The target is a putative leucine-rich repeat protein from Rosa, possibly a single domain of it, with the sequence: MELVTVLNIFTSIDFSCNRFNGSIPEKIGELKSLHALNLSNNALTGVVPSSLCNLSQLESLDLSKNKLSGQIPPALTKLTFLAFLNLSYNQLVGRIPSGAQFSTFDAASFKGNKGLWGLH

The starting binder is a nanobody (VHH) with the sequence: QVQLVETGGGLVQAGGSLRLSCAASGRFSSGDIMAWFRQAPGTEREFVALILSLGFALYADSVKGRFVISRDNDKNMAYLQMNSLKSEDTAIYYCGAISPGRSSVRLSLSNIDYWGQGTQVTVSS

Residues are numbered sequentially along each chain, not by an antibody scheme. The site spans the target's short strand at S12–D14, the surrounding loops and a helical stretch bearing K27, I28 and E30. The binder's CDR3 pairs with that strand, while CDR2 lies across the target's F15, F20 and helix. All structures and binding changes described here are computational predictions, not observations. Each design is made from, and compared with, the best so far, called the template.

The first design carries G31->L/Y59->N. The binder's G31, in CDR1, only grazes the target's F10, and its Y59, in CDR2, only grazes N21 and G22. Applied to the starting binder, the pair is predicted to favor binding, and the design becomes the template. The new leucine finds no lasting partner, but N59 forms a main-chain hydrogen bond with the target's N21, and the binder's R27 and F28 engage the target around V4 and V6. Both loops may be better seated, although neither swap can be credited alone.

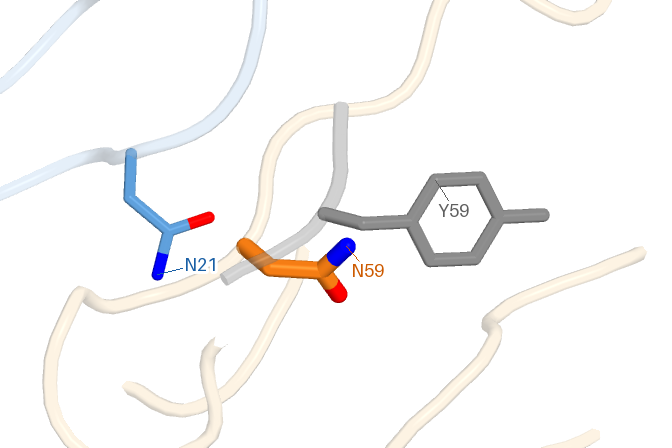
Y59->N beside the target's N21, with the old side chain in gray, the new one in orange and target residues in blue. Only one of the repeated predictions is pictured each time, with dashes for its possible hydrogen bonds; a bond that most other predictions lack is treated as absent in the text.

The swap F28->Y adds a hydroxyl to the CDR1 ring that rests on the target's V4 and V6. Per the model, it probably does not alter affinity, and the template stands. Tyrosine keeps both contacts, suggesting that the shared ring does the work.

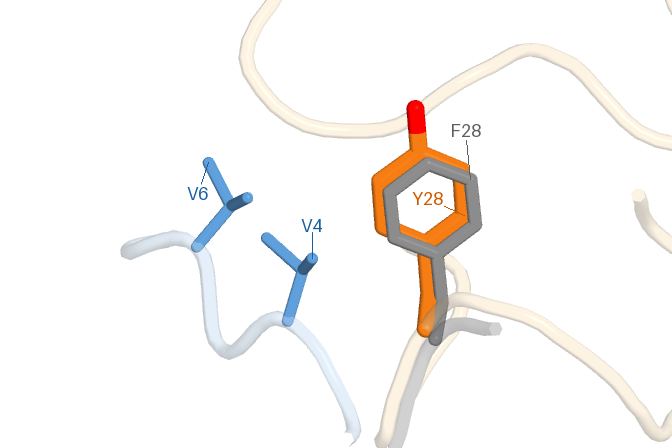
F28->Y with the target's V4 and V6.

In CDR2, L54->Y replaces a leucine that lightly brushes the target's K27, E30 and L31. It is expected to leave the binder holding less tightly, and is dropped. Tyrosine reaches the target's L7, E30 and L31 and gains a hydrogen bond to K27 involving the backbone, while CDR1 loses contacts with V4 and V6. A bulky ring may suit this partly charged surface poorly, despite touching more of it.

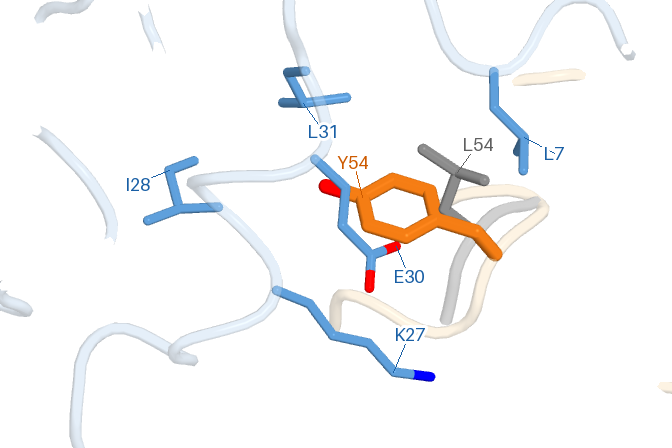
L54->Y among the target's L7, K27, I28, E30 and L31.

The swap L58->T alters a CDR2 residue lying against the target's F20. It pushes predicted binding sharply downward and is discarded. Threonine still touches F20 and adds a hydrogen bond to the target's N21 backbone, but several CDR1 contacts disappear. The likely lesson is that a polar bond cannot repay the loss of leucine's larger hydrophobic surface here.

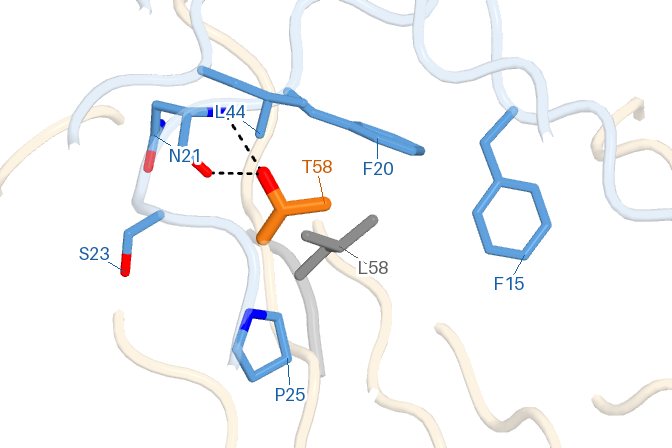
L58->T near the target's F15, F20, N21, S23, P25 and L44.

The next design combines A57->M/N59->S in CDR2, where A57 skims the target's P25 and N59 pairs with the N21 backbone. In the calculation, the pair disfavors binding, so the template is unchanged. Serine retains the pairing and adds another hydrogen bond to N21, whereas methionine makes no consistent contact, and the binder's D32 loses its bond to the target's N8. The cost cannot be assigned to either swap.

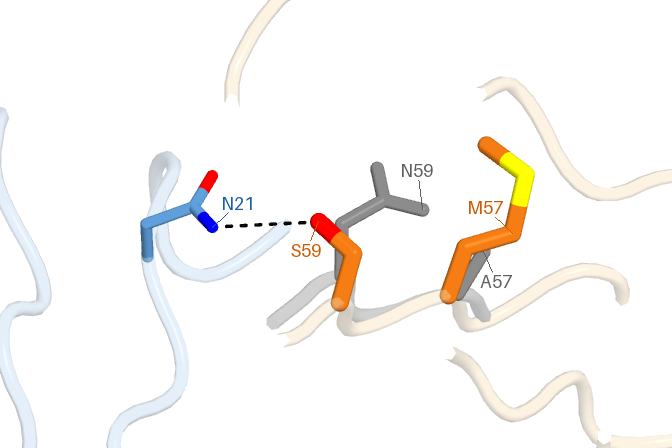
A57->M/N59->S with the target's N21.

In CDR1, G26->V/F28->L changes a glycine that hardly meets the target's M1 and L3, together with the ring on V4 and V6. The model suggests that this lowers affinity, and neither swap is kept. Both new residues lack a stable partner, and the binder's R27 and S29 also let go of the target's N-terminal segment. Loss of the ring, of glycine's flexibility, or of both could be responsible.

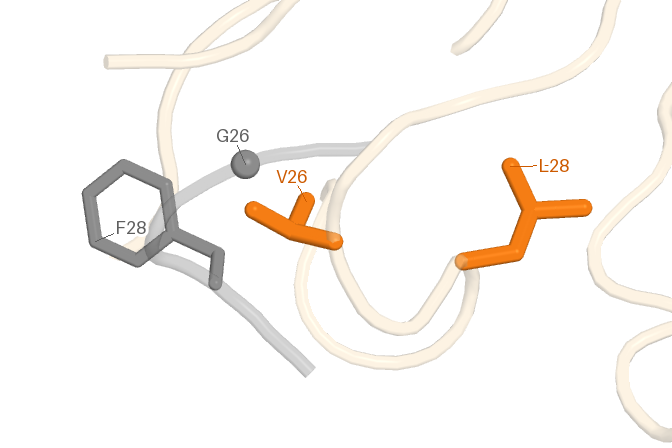
G26->V/F28->L, with the old binder laid onto the new pose and no target residue close enough to be drawn.

The swap V105->S falls in CDR3, where valine contacts the target's F10 and I13 and forms main-chain bonds with S12 and D14. It probably leaves the binder less tightly bound in the model, and valine stays. Serine keeps F10 and S12 but loses I13 and D14. Valine is hydrophobic and favors extended backbones, so it plausibly supports both the packing and the strand pairing.

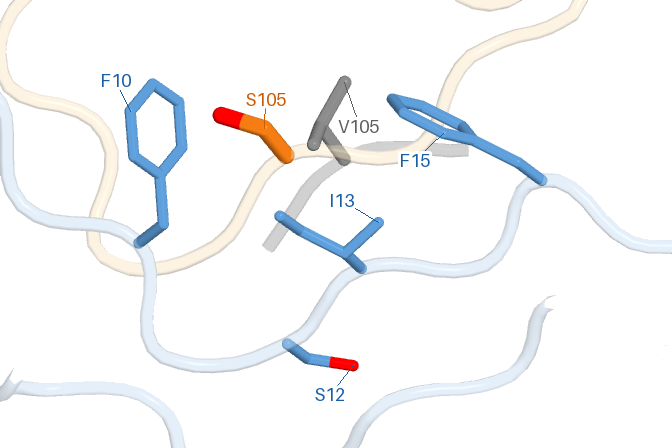
V105->S with the target's F10, S12, I13 and F15.

With F56->M/P100->M, methionine replaces both a CDR2 ring touching the target's F15, P25 and I28 and a CDR3 proline touching V6. Together the swaps move computed binding downward and are set aside. M56 retains P25 and I28 but misses F15, M100 meets the target's T5 instead of V6, and CDR1 loses contacts with V4 and V6. Flexible chains may substitute poorly for rigid rings, though the two effects are not separated.

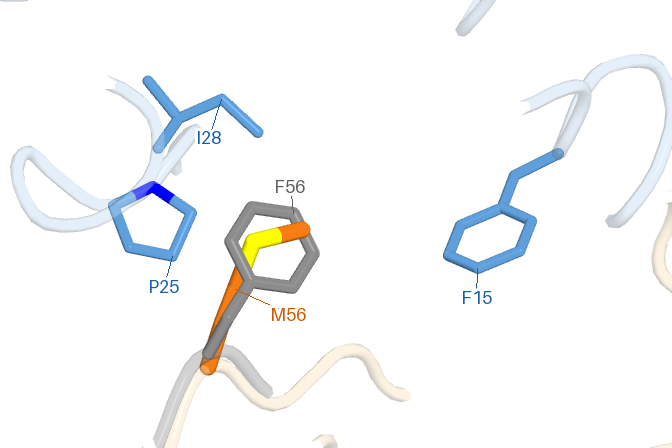
F56->M with the target's F15, P25 and I28.

The swap L52->F enlarges a CDR2 residue that sits against the target's F15. Applied to the template, it is predicted to disfavor binding and is not retained. Phenylalanine touches the target's F10 and I13 as well as F15, and further contacts appear nearby. These gains do not explain the result, although the ring may crowd a space that leucine fills comfortably.

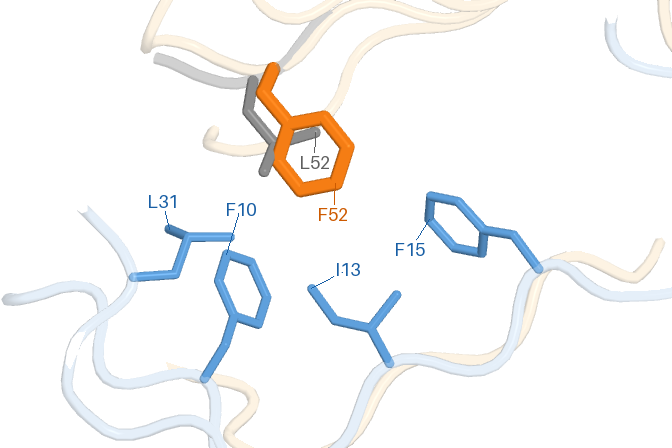
L52->F among the target's F10, I13, F15 and L31.

Also in CDR2, L50->V shortens a side chain in contact with the target's F15 and F20. Per the model, it probably boosts affinity, and this design becomes the template. Valine keeps only F20, while the binder's L107 regains a hydrogen bond to the target's N18 that was lost in the first design. Two hydrogen bonds elsewhere are lost, so the contacts give no clear account, but a β-branched residue may fit better here.

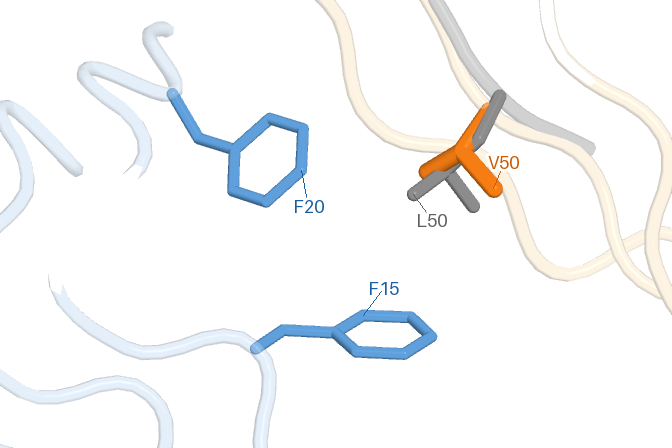
L50->V with the target's F15 and F20.

The swap V50->I then adds one carbon to the valine resting on the target's F20. The binder is expected to hold just as tightly, so valine remains. Isoleucine restores the F15 contact without evident benefit. This suggests that the branching shared by valine and isoleucine matters more than whether F15 is reached.

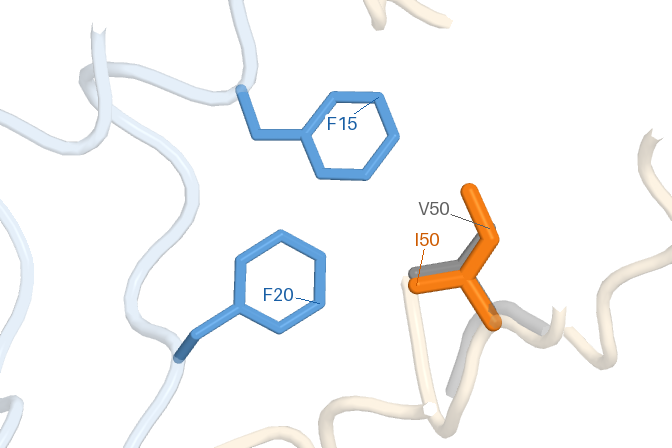
V50->I with the target's F15 and F20.

The swap F56->E puts a carboxylate in place of the binder's ring on the target's F15, P25 and I28. It drives predicted binding steeply downward and is rejected. The model cannot place this binder reliably, so no new contacts can be described. Removing the ring and bringing a charge onto a hydrophobic patch would probably both be costly.

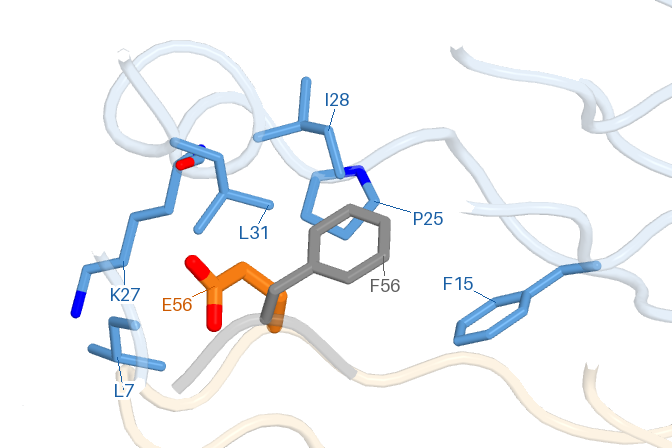
F56->E with the target's L7, F15, P25, K27, I28 and L31.

In CDR3, S103->Q lengthens a residue that touches the target's T11 and bonds through the backbone with T11 and S12. The swap is computed to be binding-neutral, and serine is retained. Glutamine reproduces all these contacts, presumably because they depend mainly on the main chain.

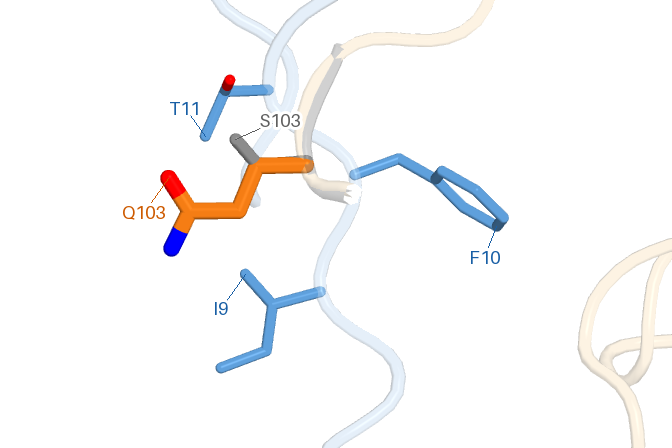
S103->Q beside the target's I9, F10 and T11.

The swap P100->G removes the CDR3 proline ring that lies on the target's V6. According to the model, it probably lowers affinity, and the template keeps proline. Glycine has no persistent partner, and CDR1 again loses contacts with V4 and V6. Proline may both supply a small hydrophobic surface and stiffen the loop, a reading consistent with the earlier design containing P100->M.

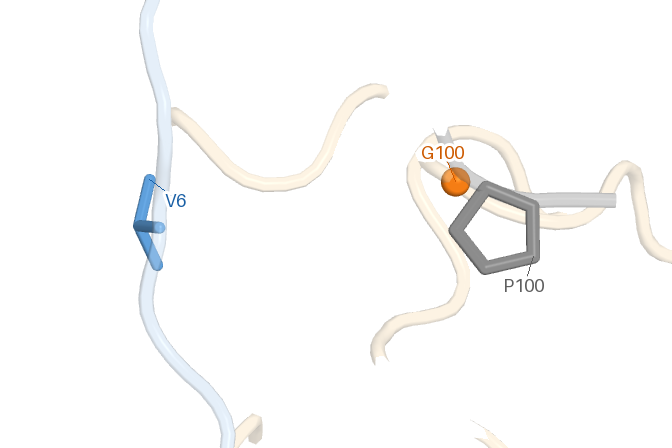
P100->G with the target's V6.

The swap L54->N places a small amide where the binder's leucine, in the current template, touches the target's L31. It is predicted to leave the binder holding much more tightly, and is adopted. Asparagine hydrogen-bonds to the target's E30 and, through a backbone group, to K27, while the binder's F56 gains K27 and V50 gains F15. Tyrosine also made such a bond to K27, so the likelier advantages are compactness and the bond to E30. CDR1 contacts with V4 and V6 are lost here too, so they appear dispensable.

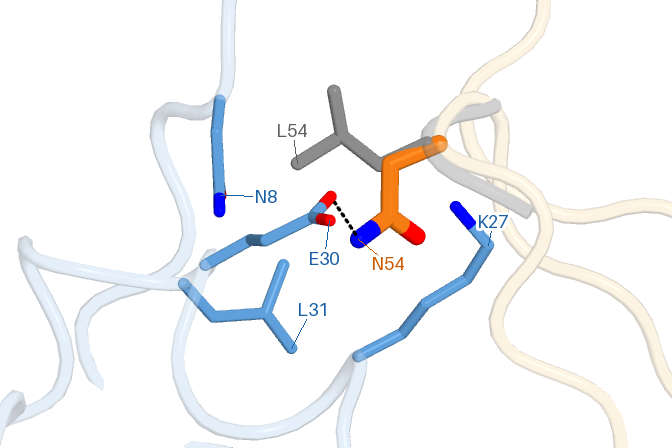
L54->N with the target's N8, K27, E30 and L31.

This design is the best overall. It carries G31->L/L50->V/L54->N/Y59->N, has a confidently modelled interface and is predicted to bind far better than the starting nanobody. Its sequence is: QVQLVETGGGLVQAGGSLRLSCAASGRFSSLDIMAWFRQAPGTEREFVAVILSNGFALNADSVKGRFVISRDNDKNMAYLQMNSLKSEDTAIYYCGAISPGRSSVRLSLSNIDYWGQGTQVTVSS

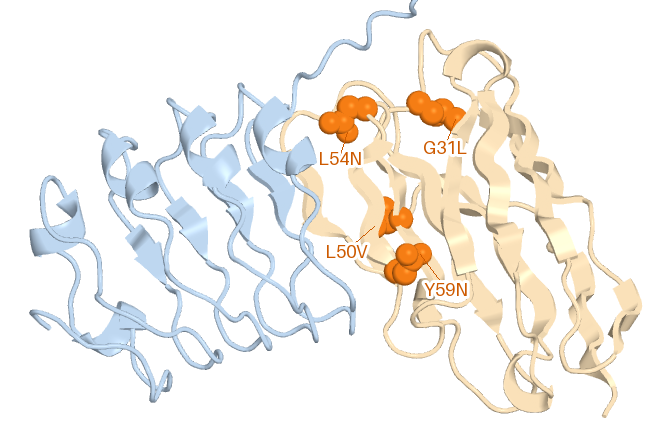
The final complex, with the target in pale blue, the binder in pale orange and side chains that differ from the start as orange spheres.

The predictions favor a binder that covers this target's hydrophobic residues and hydrogen-bonds along their margins. CDR3 pairs with the target's T11, S12 and D14 through positions 103, 105 and 107, and the binder's R106 forms a salt bridge with D14. Position 103 accepts serine or glutamine, whereas valine is preferred at 105 and proline at 100. Over the target's F15 and F20, the model favors valine or isoleucine at binder position 50 and leucine at 52 and 58, with phenylalanine at 56 against P25 and I28. At the margins, it favors asparagine at 54, facing the target's E30. Asparagine at 59 pairs with the N21 backbone, although its benefit was never isolated.

The predictions argue against a charge at binder position 56, small polar residues at 58 or 105, aromatic bulk at 52 or 54, and glycine at 100. Additional contacts alone are a poor guide, since several designs gain them and still lose predicted affinity.